Scientist: The binder covers a mostly helical surface of a DUF86 domain-containing protein from Microbacteriaceae.

The target is: MTHEFDRTDALLADIRDLVRHANLITARGREVFFDRADRTQQLAAKAIVIDLQAAVERLPEGYRDRHPEVAWAELQAMRNYLANDYANTDYQIVWNTLVTDFPRLLVQLGIA

The starting minibinder, 65 residues long, is: DDFDDLTEEERIALARVYADDLDNRIELYRELVRNPGRDGHPEGIELVLFLIRITAERYRRLVSQ

Computed backbone of the complex, before any changes:
């Protein structure tokens, strides 16, 4: 039995679970997400994006090649942006990732 | 990267995905410019422009084959 099969399924399950938690954040609404007195949702969303890219990076290259519709390089660029301590994070970008990019990613991967 | 095995229908569908990605990134750019954050961070703007550029390049590769 191939190690790749077991690893890929587990990684896809991790990605689905991360997006499910992101949906809890977006379901609370834009006003809660941008509350300047309570940045909890923003910090959690940032961690989710970083963790999701970590799971994506572990997917085998053959798997990613079969999904050219997925914006793989863009996810990596987003993670690099969020991990960089040289700049304040623009959370409108993080919000857009959660609201637009993540649901589409699940559909593209067939795990919605 | 590997567009060689796509049918014509698959190529059209993929081009629409890339065009939709570009539209979404352009709208994000407009939102950042229209409603700058507390400090108006140039790094966020540069990220979104970079995302637009790499999607546009992928689109060009797809349609040039």
């Amino acid at each position: 039995m191939t190690h790749e099969f077991d690893r890929t399924d587990a990684l896809l399950a991790d990605i689905r679970d991360l997006v499910r938690h992101a949906n809890l954040i977006t379901a609370r609404g834009r006003e809660v997400f941008f509350d300047r007195a309570d940045r909890t949702q923003q910090l959690a969303a940032k961690a989710i994006v970083i963790d999701l890219q970590a799971a994506v990076e572990r997917l085998p290259e053959g798997y990613r090649d079969r999904h050219p519709e997925v914006a793989w390089a863009e996810l990596q660029a987003m993670r690099n942006y969020l991990a960089n301590d040289y700049a304040n994070t623009d959370y409108q970008i993080v919000w857009n990732t959660l609201v637009t990019d993540f649901p589409r990613l699940l559909v593209q991967l067939g795990i919605a | 990267d590997d567009f060689d095995d796509l049918t014509e229908e698959e190529r059209i569908a993929l081009a629409r995905v890339y065009a939709d990605d570009l539209d979404n990134r352009i709208e994000l750019y407009r939102e950042l410019v229209r409603n700058p954050g507390r400090d108006g961070h140039p790094e966020g703007i540069e990220l979104v422009l970079f995302l637009i550029r790499i999607t546009a390049e992928r689109y060009r590769r797809l349609v040039s084959q």

What is that surface like?

Colleague: Target residues A77, M78, Y81 and I93 form a hydrophobic patch, with charged E74, D90, D101 and R104 around it. Two binder helices lie against it. Nothing has been assayed, so every structure and effect on binding is a model's prediction.

Scientist: Does mutating the binder with R25H and L32I make a weaker or stronger partner?

Colleague: Much weaker, the prediction says. In helix 1, R25 forms a salt bridge with target D101, and L32 rests on target Q92 and I93. Histidine is shorter and mostly neutral, so it probably cannot keep that bridge, but this candidate has no reliable pose to check.

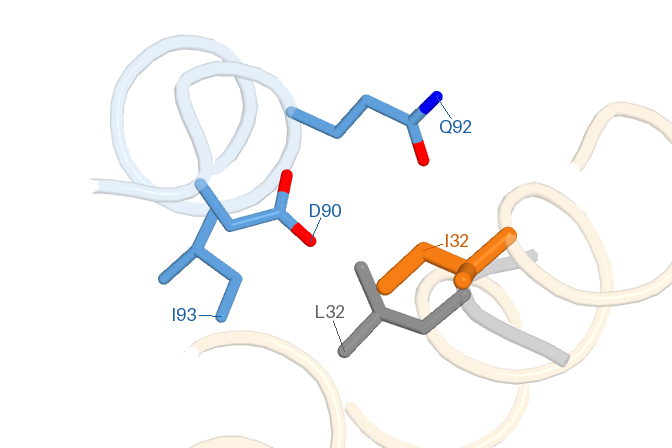
L32I near target D90, Q92 and I93, with the old side chain gray, the new one orange and target residues blue. These views use one predicted model apiece and draw its polar contacts as dashes; the text goes by what most predictions agree on, which may be fewer bonds.

Scientist: Where does L32I alone belong: stronger, weaker or unchanged?

Colleague: Weaker, as modelled. Isoleucine keeps target I93 but loses Q92, and helix 1 loses contacts with target P68 and E69. Branching nearer the backbone may shift how the helix sits.

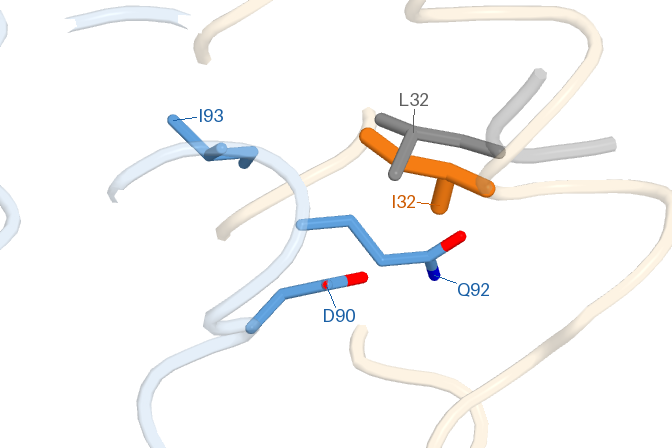
L32I with target D90, Q92 and I93.

Scientist: What's the likely effect of L32F?

Colleague: A large predicted loss. The ring touches target D90 and I93 instead of Q92 and I93, and the same P68 and E69 contacts go. Being hydrophobic is apparently not enough here.

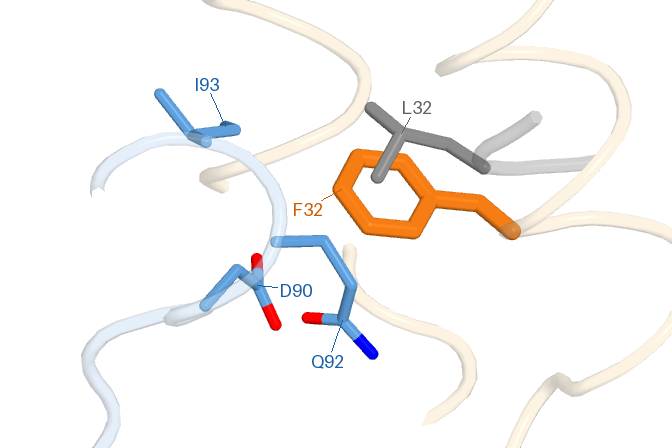
L32F beside target D90, Q92 and I93.

Scientist: Is Y18K an improvement?

Colleague: No, it's computed to be a big step backward. Y18, in helix 1, hydrogen-bonds to the backbone of target P68. The mutant finds no dependable pose; flexible lysine may be a poor substitute for a rigid ring presenting a hydroxyl.

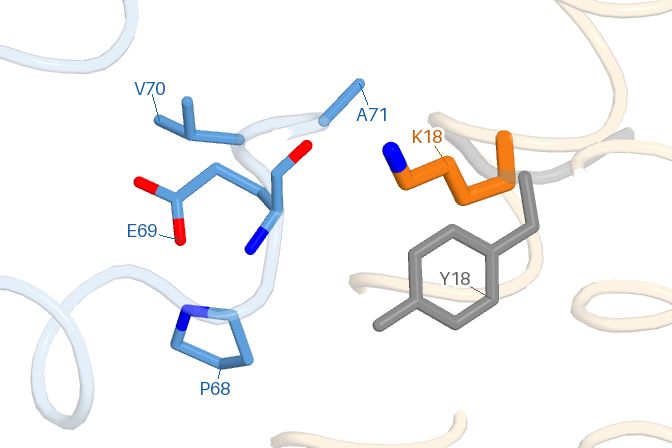
Y18K laid onto the earlier pose, near target P68, E69, V70 and A71.

Scientist: Does D39P favour or disfavour binding?

Colleague: It favours binding in the model, and becomes the current lead. D39, in the loop between the helices, has no steady target contact. P39 makes a backbone hydrogen bond with target D90, and binder R38 gains a salt bridge to it. Proline may stiffen the loop while removing a negative charge near that aspartate.

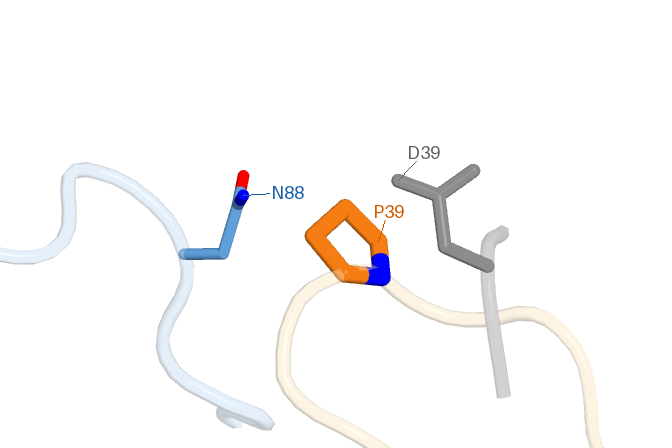
D39P near target N88, with the old binder laid onto the new pose.

Scientist: Is R25K a weaker or stronger partner than the current lead?

Colleague: Weaker, it appears from the prediction. Lysine pairs with target E74 instead of D101 and sits near the like-charged target R104. The D101 bridge seems to need arginine's reach and broad head.

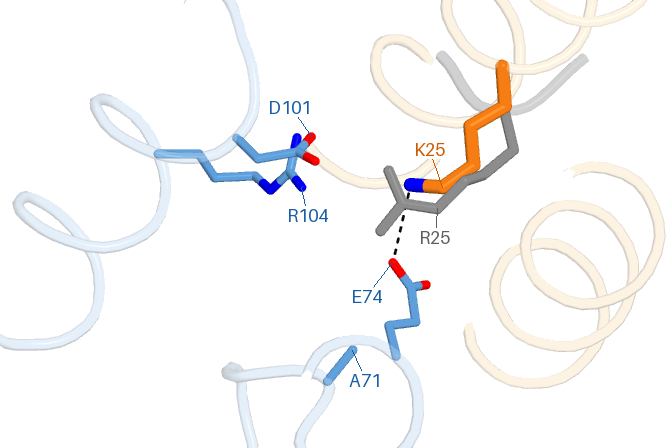
R25K among target A71, E74, D101 and R104.

Scientist: How would you sort L51F with I54G?

Colleague: As a stronger predicted binder, so both join D39P in the current lead. In helix 2, L51 touches target E74, while F51 also reaches M78. I54 lies on target A73 and E74, but G54 only grazes E74. The ring may fill the hydrophobic patch better while glycine makes room, though their contributions cannot be separated.

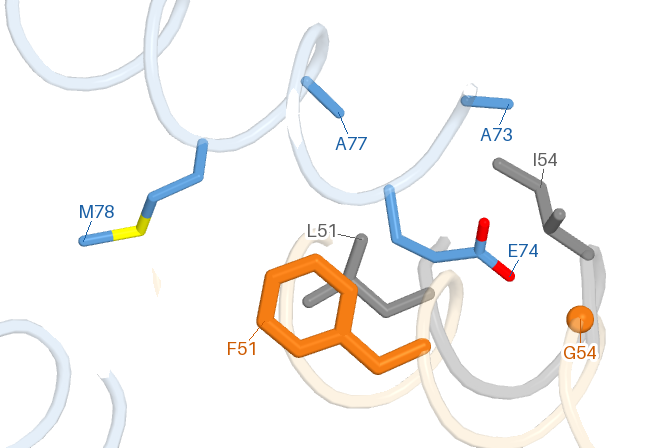
L51F and I54G against target A73, E74, A77 and M78.

Scientist: What should we expect from D2P with G44A?

Colleague: No real change in predicted binding, so neither is kept. Near the N-terminus, P2 retains D2's contact with target P68 and adds R66. In helix 2, G44 skims target Y81 and I93, whereas A44 presses on D90 and I93. Helix 1 loses contacts with target I93, N96 and T100, perhaps cancelling the gains.

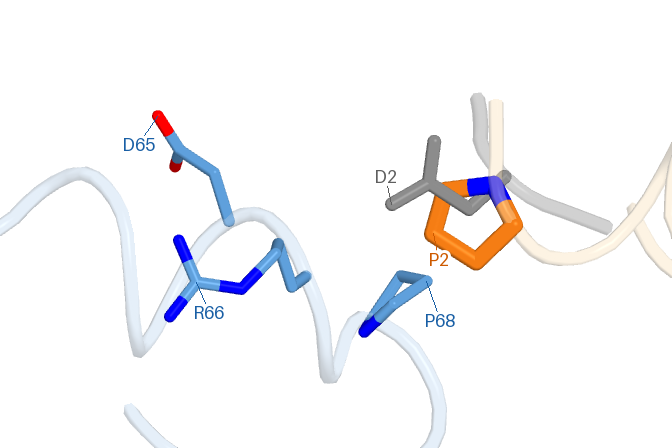
D2P near target D65, R66 and P68.

Scientist: Does L6R improve on the current lead?

Colleague: No, the model puts it far behind. L6, in the N-terminal loop, has no steady target contact, and R6 merely brushes target P68. But binder D2 and F3 lose their hold on the target's P68–E69 loop, so leucine may help position them.

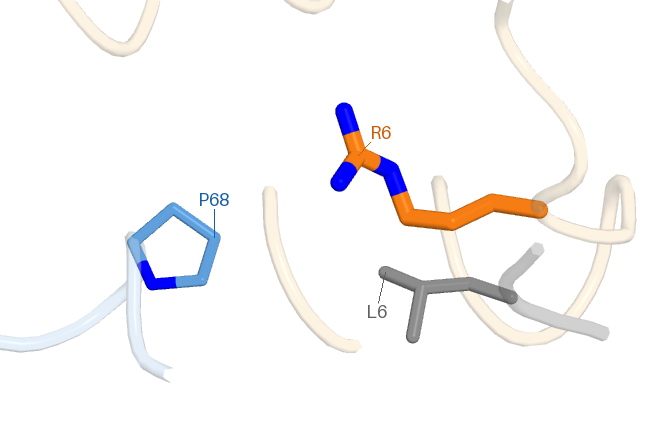
L6R near target P68.

Scientist: Do L47V and R58W together favour or disfavour binding?

Colleague: They strongly disfavour it in the prediction. In helix 2, L47 covers target A77, M78 and Y81, while R58 touches A71 and forms a salt bridge with E74. Valine has less reach and tryptophan no charge. Either could matter, and no trustworthy pose emerges.

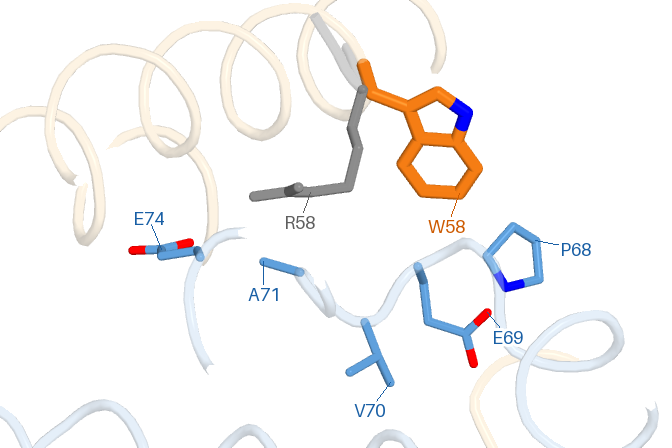
R58W near target P68, E69, V70, A71 and E74.

Scientist: Weaker or stronger with L32H and F50A?

Colleague: Weaker, by the model's account. H32 keeps target I93 and adds a hydrogen bond to D90. In helix 2, F50 spreads over target A73, E74 and A77, whereas A50 hardly reaches E74. The lost packing may outweigh the new bond, though histidine could also contribute to the loss.

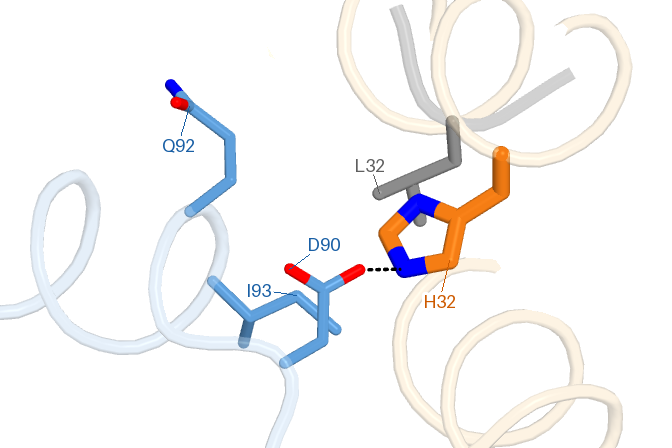
L32H with target D90, Q92 and I93.

Scientist: Which bin does N24S fall into?

Colleague: A far weaker predicted binder. N24, in helix 1, hydrogen-bonds to target N96 and rests on T100. Serine may be too short to do so, though the pose is too uncertain to tell.

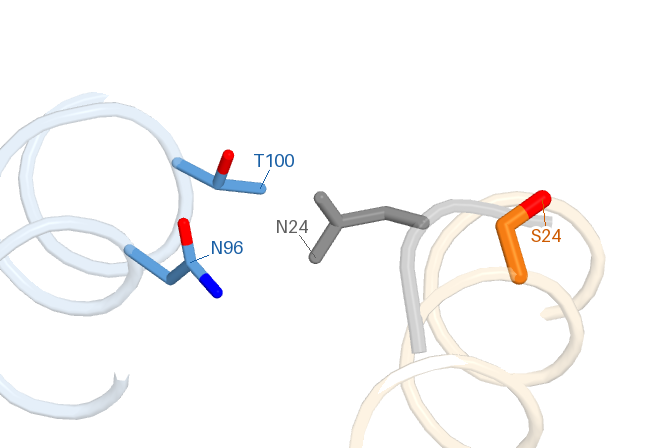
N24S near target N96 and T100.

Scientist: And the likely effect of N35R?

Colleague: Binding is predicted to stay about level, so the current lead stands. N35, in the connecting loop, has no lasting target contact. R35 gains a salt bridge to target D90, but binder P39 and G40 let go of target N88. R38 already pairs with D90, so a second arginine may add little.

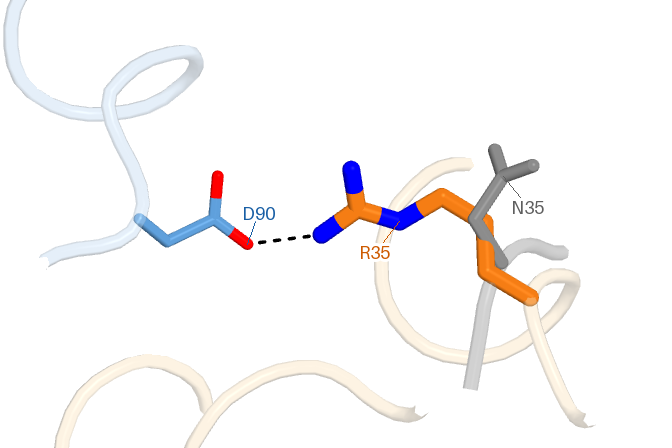
N35R beside target D90.

Scientist: Is L28H with F50R an improvement?

Colleague: No, a major step backward in the model, with no credible pose. L28, in helix 1, nestles against target Q92, I93 and N96, and F50 covers A73, E74 and A77. Polar groups may be costly to bury there, but neither mutation can be singled out.

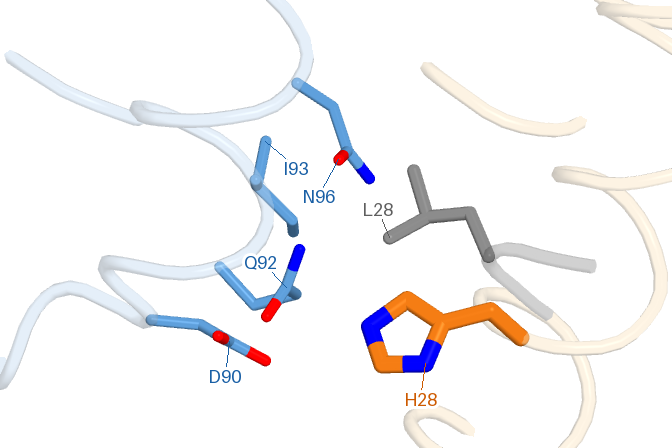
L28H near target D90, Q92, I93 and N96.

Scientist: Do D21Q and R38K help or hinder?

Colleague: They hinder predicted binding. In helix 1, Q21 still touches target R104 but gives up D21's salt bridge to it. K38 only skims target D90 and Q92, losing R38's bridge. Those losses seem to outweigh removing D21's repulsion with target D101.

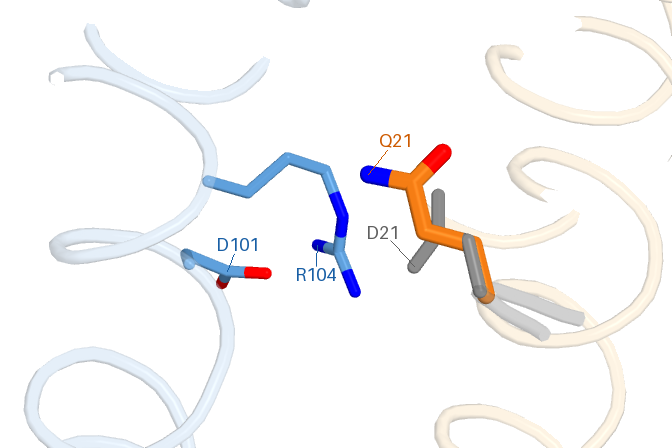
D21Q with target D101 and R104.

Scientist: Does E31T make a weaker or stronger partner?

Colleague: Neither, as computed, and it isn't kept. Both side chains at this helix 1 position make only glancing contact with target Q92, so little seems to be at stake.

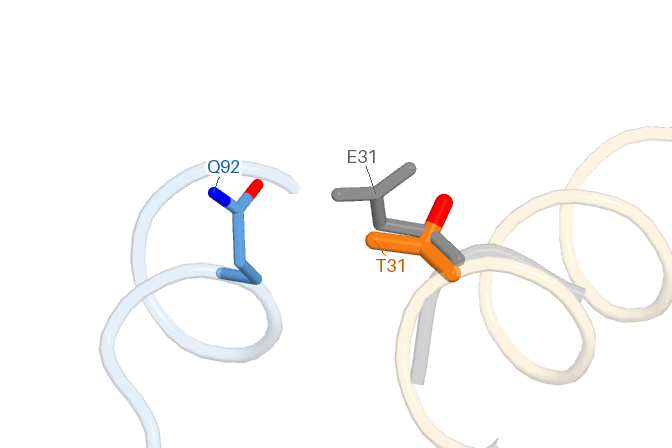
E31T near target Q92.

Scientist: How would you classify D2I with L32M?

Colleague: Much weaker in the prediction. D2 rests on target P68 and L32 on I93, but the mutant gives no pose clear enough to explain the drop. Other replacements of L32 also fare poorly, which casts suspicion on methionine without clearing D2I.

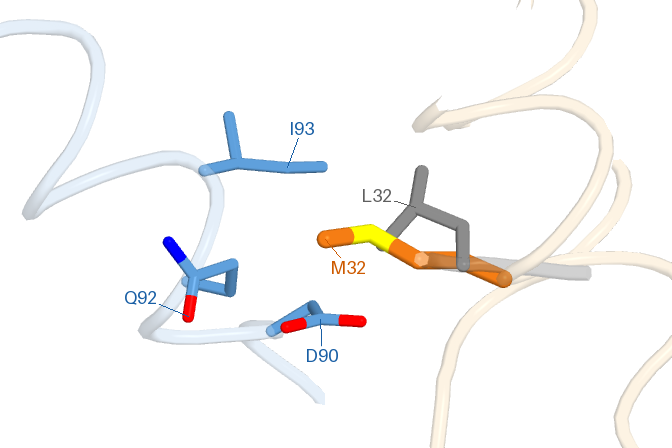
L32M near target D90, Q92 and I93.

Scientist: Which design is best overall?

Colleague: The one carrying D39P, L51F and I54G. It is predicted to bind far better than the start, with a confidently modelled interface.

Its sequence is: DDFDDLTEEERIALARVYADDLDNRIELYRELVRNPGRPGHPEGIELVLFFIRGTAERYRRLVSQ

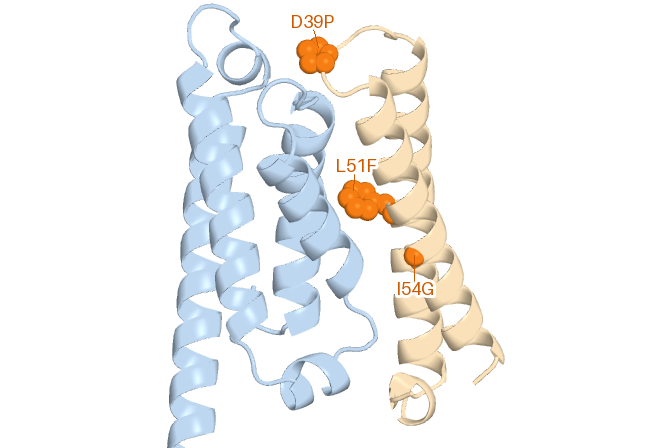
The final complex, with the target pale blue, the binder pale orange and side chains that differ from the start as orange spheres.

Scientist: So what does this target want from a binder?

Colleague: The predictions favour a hydrophobic centre: binder L47, F50 and F51 over target A73, E74, A77, M78 and Y81, and L28 and L32 on I93. Of these, only L32 is mutated on its own, so the evidence is clearest there. Glycine at 54 works alongside F51.

Around that centre, they favour binder Y18 bonding to the target's loop backbone, N24 meeting target N96, and R25 pairing with target D101. Binder D21, R38 and R58 supply opposite charges for target R104, D90 and E74, though each is changed only in combination. Proline suits loop position 39, and leucine position 6.

They disfavour reshaping L32, shortening N24, replacing Y18 or R25 with lysine, and putting arginine at 6. Shrinking the central hydrophobic side chains or making them polar also looks risky.